Single substitutions in a minibinder against archaeal Gar1

The target is the archaeal H/ACA RNA-protein complex protein Gar1.

Target sequence: MQRLGRISNISPSGNAIVKAENPPKIGSEVVDENLVVIGKVFDIIGPVSAPYAVIKPTVKEPAKMVNKPVYLLLPKTKRSRRDNE

Starting minibinder, 94 residues: PSDLEQLEELRRYLRALRARYLVAKRAGDDERIRELREELKETLRSSEPRMWRKMYRDFFDEGRAGPLSLPVFQAMFLWVEEQIRRAREALARQ

The two are predicted to dock like this:
């Protein structure tokens, strides 16, 4: 689990913005401190080495996440995870 | 003008631009939104103040910003606030 950063804001469209401390890949799952999935990285904007990550939330009250740290679940290798069994 | 003065003016410009964007967005005027993006891009690229040209580089030249949207404006405002913080810290060291 790698720290993404702190959520700065929730836009009126419901997306959260984080200045990325560790640049993510689009599609990465984002979790809170308790490993609860709170959304996915939808877009990456701005400077190459320190971009702003746009997160599309999957939780009901994304405003509660403002100013809280969030983390990346690092993706496994491509579908070679032993199967879901 | 100082970096701080340039950044404060940039913030005011971006607030005015966002207001115009919101009008176009509410009207569903996608062409106007594209025109506003090109206006922003060219204004930053051709500006004499270095902080405005730095925003051009970070969002349009080397960095990336897609079509104008509220997340794009939020990223630009966060960038400006970070530059303001850095500028104030640099002055405090003098």
């Amino acid at each position: 689990m790698q720290r993404l950063g702190r959520i700065s804001n929730i836009s009126p469209s419901g997306n959260a913005i984080v200045k990325a401390e560790n640049p993510p890949k689009i599609g990465s799952e984002v979790v809170d401190e308790n490993l609860v999935v709170i959304g996915k990285v939808f877009d990456i904007i701005g400077p190459v080495s320190a971009p702003y990550a746009v997160i599309k939330p999957t939780v009901k009250e994304p405003a509660k996440m403002v100013n809280k740290p969030v983390y990346l679940l690092l993706p496994k290798t491509k579908r070679s995870r032993r199967d879901n069994e | 003008p100082s970096d701080l003065e340039q950044l404060e003016e940039l913030r005011r410009y971006l607030r005015a631009l966002r207001a115009r964007y919101l009008v176009a967005k509410r009207a569903g005027d996608d062409e106007r939104i594209r025109e506003l993006r090109e206006e922003l891009k060219e204004t930053l690229r051709s500006s004499e103040p270095r902080m405005w040209r730095k925003m051009y580089r970070d969002f349009f030249d080397e960095g990336r910003a897609g079509p104008l949207s509220l997340p794009v404006f939020q990223a630009m405002f966060l960038w400006v606030e970070e530059q303001i913080r850095r500028a104030r810290e640099a002055l405090a060291r003098q």

All structures and binding effects described here are computed estimates that await experimental confirmation.

Under P71F, binding to the target is predicted to be worse than for the starting design. Binder P71 lies in helix 4 and rests against V54 on a target strand. The mutant cannot be placed reliably on the target, so its contacts are unknown, but the aromatic ring may be too large for the space that proline occupies. The starting design remains the parent, the best design so far, from which each mutant is made.

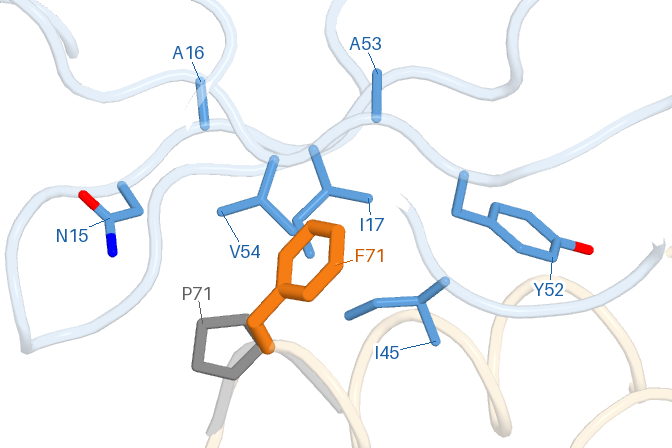
P71F laid onto the parent's pose near target N15, I17 and V54, with the old side chain in gray, the new one in orange and target residues in blue. Dashes in these pictures mark polar contacts in a single prediction; the text counts only contacts that most of the models share.

L70D seems to help predicted binding. Leucine at this helix 4 position lies against P12 in a target loop, and aspartate keeps that contact. The contacts alone do not explain the gain, although a short polar side chain may be better suited to a site flanked by target S11 and S13. L70D is carried forward.

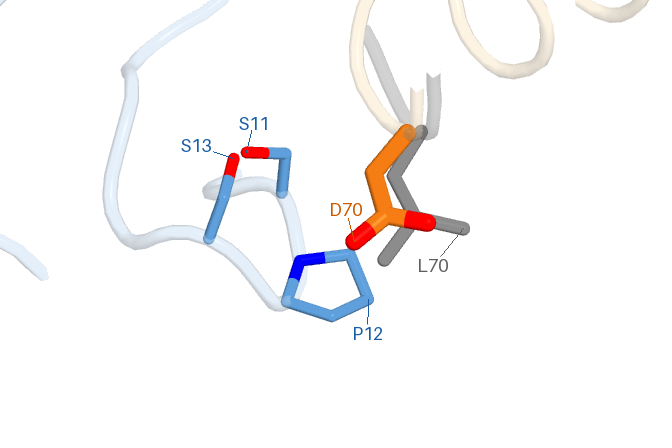
L70D beside target S11, P12 and S13.

There is reason to expect that F59V makes binding to the target much weaker. In the parent, F59 extends from helix 3 to cover target I45 and G46, whereas the valine mutant has no well-defined binding mode. Glycine leaves the target backbone accessible to a flat ring, and a short, branched side chain probably cannot cover the same surface. The parent keeps F59.

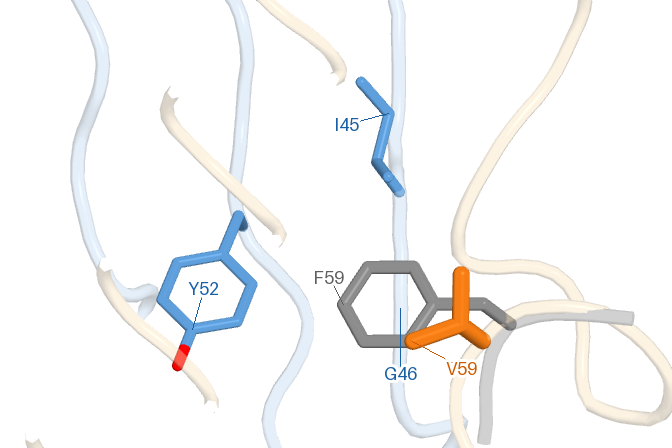
F59V superimposed on the parent's pose, with target I45, G46 and Y52.

The A65W mutant is predicted to bind far less strongly. Binder A65 sits in the loop between helices 3 and 4, where it only grazes target I45. With tryptophan there, the modelled complex becomes uncertain. One reading is that the light contact made by alanine leaves little usable space, and that an indole disturbs the loop or its approach to the target. The substitution is dropped.

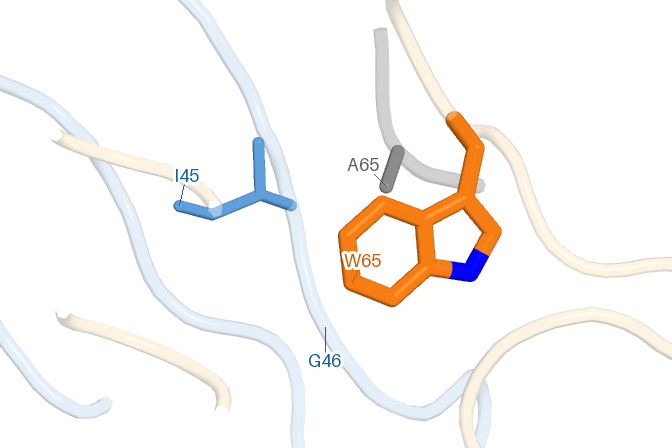
A65W with target I45 and G46.

W79R amounts to a large loss for computed binding. The parent's tryptophan, in helix 4, lies against target P47 and Y52, and its backbone forms a hydrogen bond to that tyrosine. No dependable arrangement emerges for the mutant. Arginine has the same backbone groups, so the likelier cause is the exchange of a broad aromatic surface for a flexible, charged chain. W79 is retained.

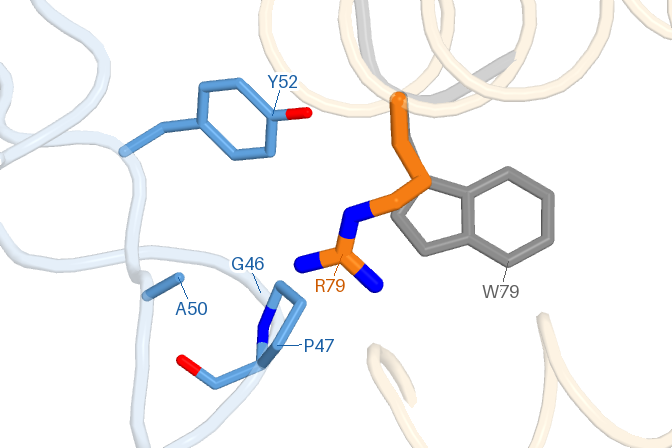
W79R laid onto the parent's pose near target G46, P47, A50 and Y52.

Under A75E, modelled binding is far worse. The methyl group of binder A75, one turn from W79, fits against target I45 and Y52, while the glutamate mutant yields no trustworthy complex. Glutamate would presumably crowd this largely nonpolar patch and bury a charge without a partner. The parent is unchanged.

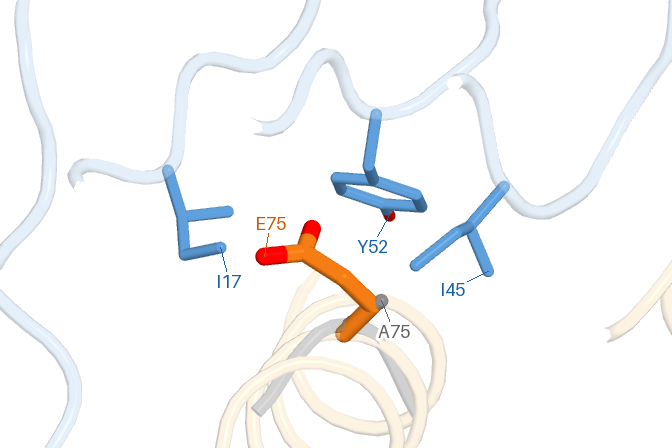
A75E overlaid on the parent's pose, with target I17, I45 and Y52.

Q74A appears to help predicted binding greatly. In the parent, this helix 4 glutamine forms hydrogen bonds to target N9 and the backbone of S11, and also lies against target S11 and I17. Alanine keeps only the I17 contact, while binder D70 gains a contact with target S13. The lost hydrogen bonds may not have repaid the cost of desolvating and ordering glutamine, and a smaller residue that favors helix formation may let the binder settle more comfortably. The parent becomes L70D+Q74A.

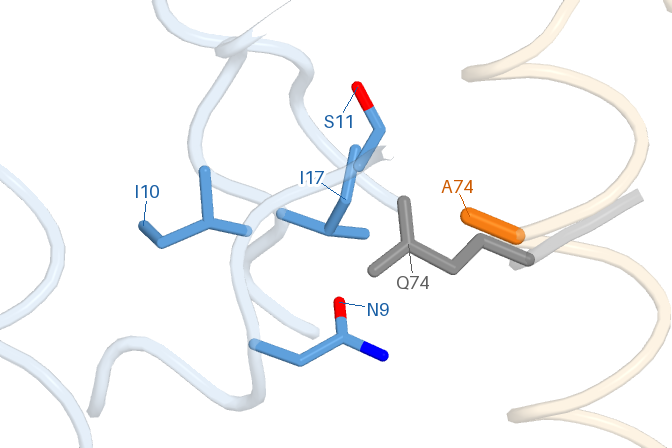
Q74A with target N9, I10, S11 and I17.

G63K can be expected to make binding much weaker. Binder G63, in the loop after helix 3, makes only marginal contact with target G46 and V48, and the position of the lysine mutant on the target is unresolved. Glycine permits backbone conformations that other residues disfavor. It may therefore help the adjacent binder R64 form its backbone-to-backbone hydrogen bond with target G46. G63 is kept.

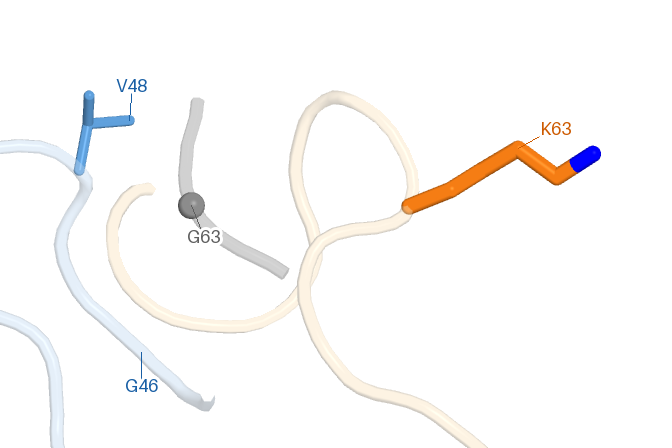
G63K laid onto the parent's pose beside target G46 and V48.

The A65L mutant probably binds far less strongly, according to the prediction. Leucine, like the parent's alanine, only brushes target I45, so the contacts offer no explanation. Since both leucine and tryptophan fare badly, this loop position appears to prefer a small side chain. A65 stays in the parent.

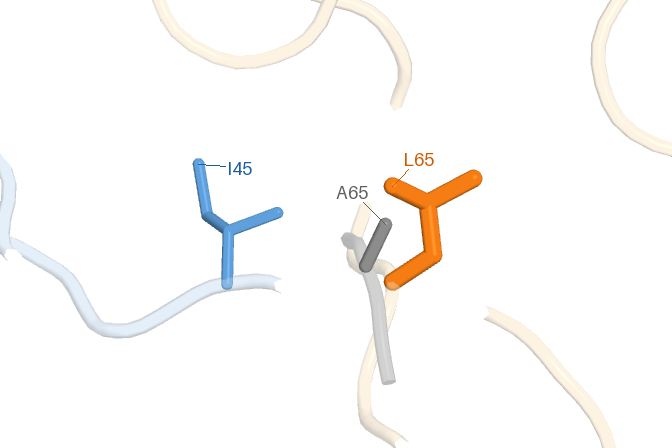
A65L next to target I45.

D58N registers as a large loss for predicted binding. Binder D58, in helix 3, rests on target P47, and the asparagine mutant has no reliable bound structure. The substitution removes a negative charge while nearly preserving shape, but the parent shows no salt bridge from this residue to the target. Its contact with proline does not account for so large an effect. The substitution is not adopted.

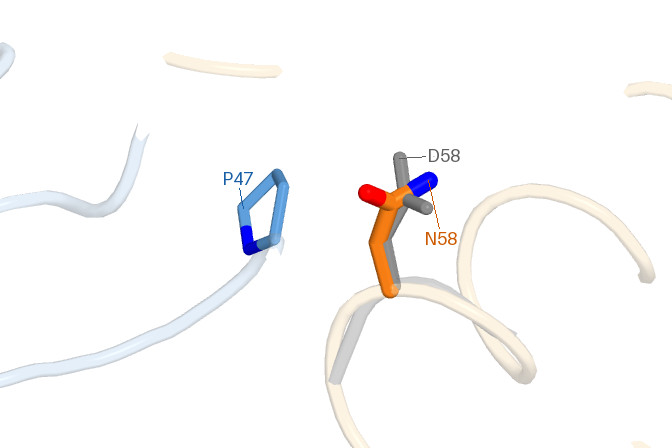
D58N superimposed on the parent's pose, with target P47.

Under E82K, binding is computed to be far worse. In the parent, E82 in helix 4 forms a salt bridge with target K19. The geometry of the mutant complex is uncertain, but reversing the charge would be expected to turn that attraction into repulsion, especially as binder R86 already places a positive charge near the same lysine. E82 is retained.

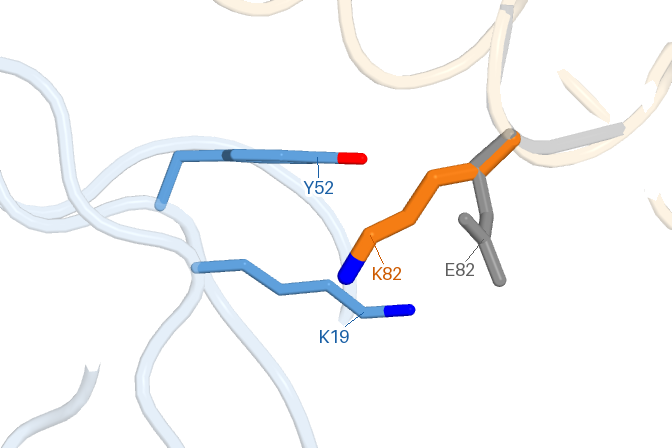
E82K overlaid on the parent's pose near target K19 and Y52.

E62G seems to hurt modelled binding. This binder loop position only skims target V48, whether it holds glutamate or glycine, but the mutant also loses the salt bridge between binder E82 and target K19. The effect may be indirect, with glycine loosening the loop and altering how helix 4 sits. The parent keeps E62.

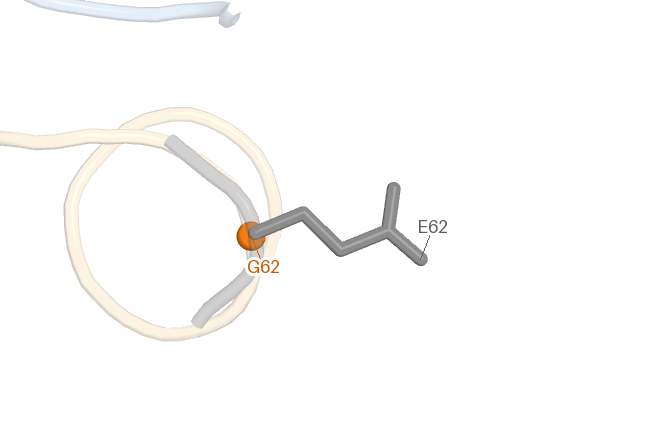
E62G, with no target residue close enough to be drawn.

There is reason to expect that F59N makes binding much weaker. The parent's ring contacts target I45 and G46, whereas the asparagine mutant cannot be positioned with any certainty. Nonpolar valine and polar asparagine both fall well short, which suggests that the size and flat shape of phenylalanine matter beyond its hydrophobicity. F59 again stays.

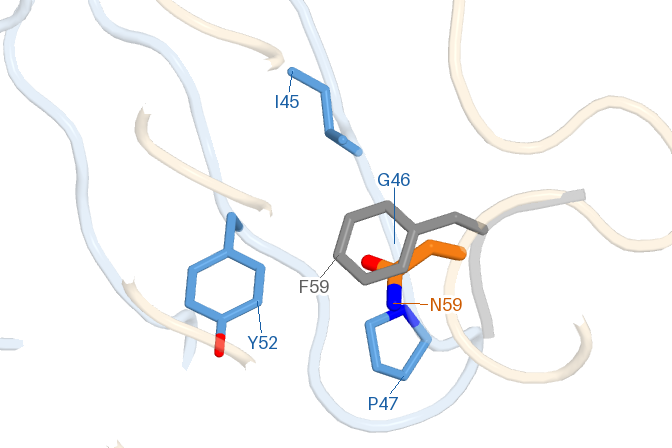
F59N laid onto the parent's pose, with target I45, G46, P47 and Y52.

The P71D mutant is predicted to bind more strongly. In the current parent, proline touches target N15 and V54. Aspartate preserves both contacts and adds hydrogen bonds to target S11 and N15, while the contact between binder D70 and target S13 becomes a hydrogen bond. A compact carboxylate plausibly suits these hydroxyl and amide donors in a way that the bulky, nonpolar phenylalanine tried earlier cannot. P71D joins L70D+Q74A in the parent.

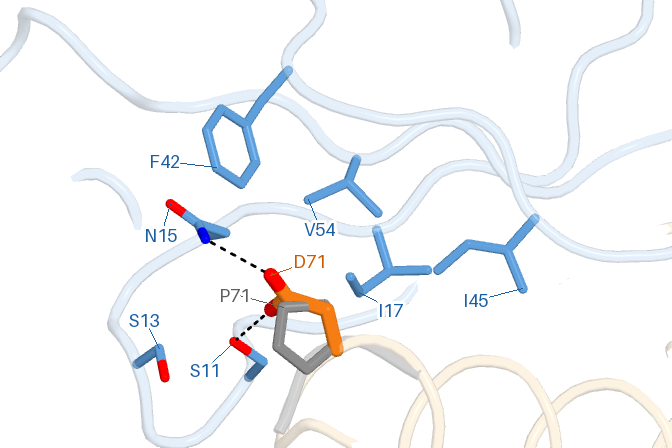
P71D with target S11, S13, N15 and V54 among the surrounding residues.

On balance, D58Y is neutral for predicted binding. Where aspartate contacts target P47, tyrosine also reaches target G46 and Y52 and forms a hydrogen bond to the backbone of target A50. However, binder F59 loses its contact with target G46, and binder W79 its contact with target P47, so the gains and losses may cancel. Tolerance of tyrosine argues against a strict need for negative charge here, although D58N was made in an earlier parent. D58Y is not carried forward.

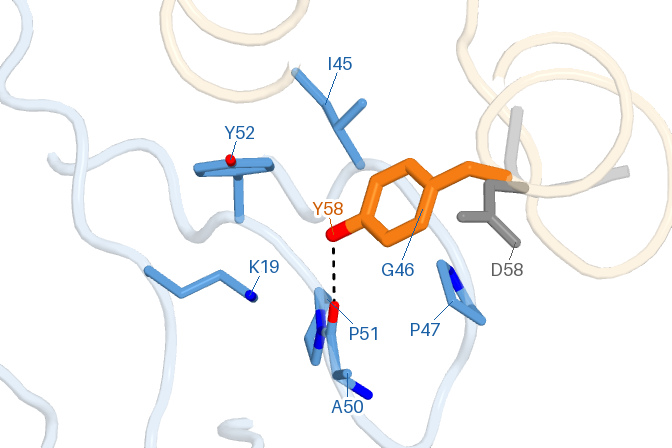
D58Y with nearby target residues, including G46, P47, A50 and Y52.

Under E62L, computed binding is essentially unaffected. Leucine, like glutamate, makes only glancing contact with target V48, and an added packing contact between binder D70 and target S13 brings no clear benefit. Taken with E62G, this suggests that the loop can spare the charge more readily than it can accept the flexibility of glycine. The parent is kept.

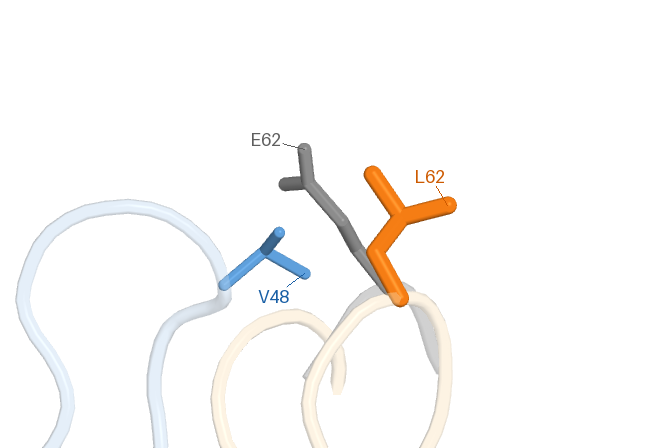
E62L beside target V48.

The best design of the series is L70D+P71D+Q74A, which is predicted to bind far better than the starting design and has a confidently modelled interface.

Final sequence: PSDLEQLEELRRYLRALRARYLVAKRAGDDERIRELREELKETLRSSEPRMWRKMYRDFFDEGRAGPLSDDVFAAMFLWVEEQIRRAREALARQ

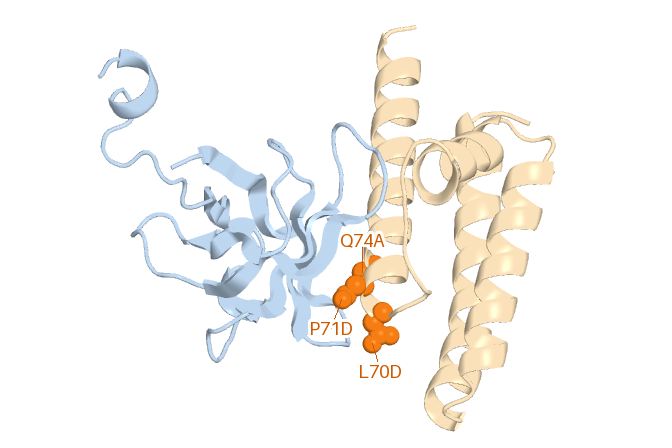
The whole final complex, with the target in pale blue, the binder in pale orange and the side chains of L70D+P71D+Q74A as orange spheres.

The predictions favor a binder that covers target I45, G46, P47 and Y52 with large aromatic side chains at binder positions 59 and 79 and a small nonpolar one at 75. Alanine is strongly preferred to glutamine at binder position 74, against target I17, even at the cost of hydrogen bonds. Binder L78 extends the packing across target S8, I17 and Y52, and the backbone of binder R64 pairs with that of target G46, although neither position is varied here. Around this core, the favored binder residues are acidic: aspartates at 70 and 71 for hydrogen bonds with target S11, S13 and N15, and glutamate at 82 opposite target K19. The binder loop fares best with glycine at 63 and alanine at 65, while position 58 accepts aspartate or tyrosine and position 62 glutamate or leucine.

The same predictions argue against shrinking binder F59, introducing glutamate at 75 or arginine at 79, and placing a positive charge at 82. They also disfavor larger side chains at binder positions 63 and 65, a bulky aromatic ring at 71, asparagine at 58 and glycine at 62.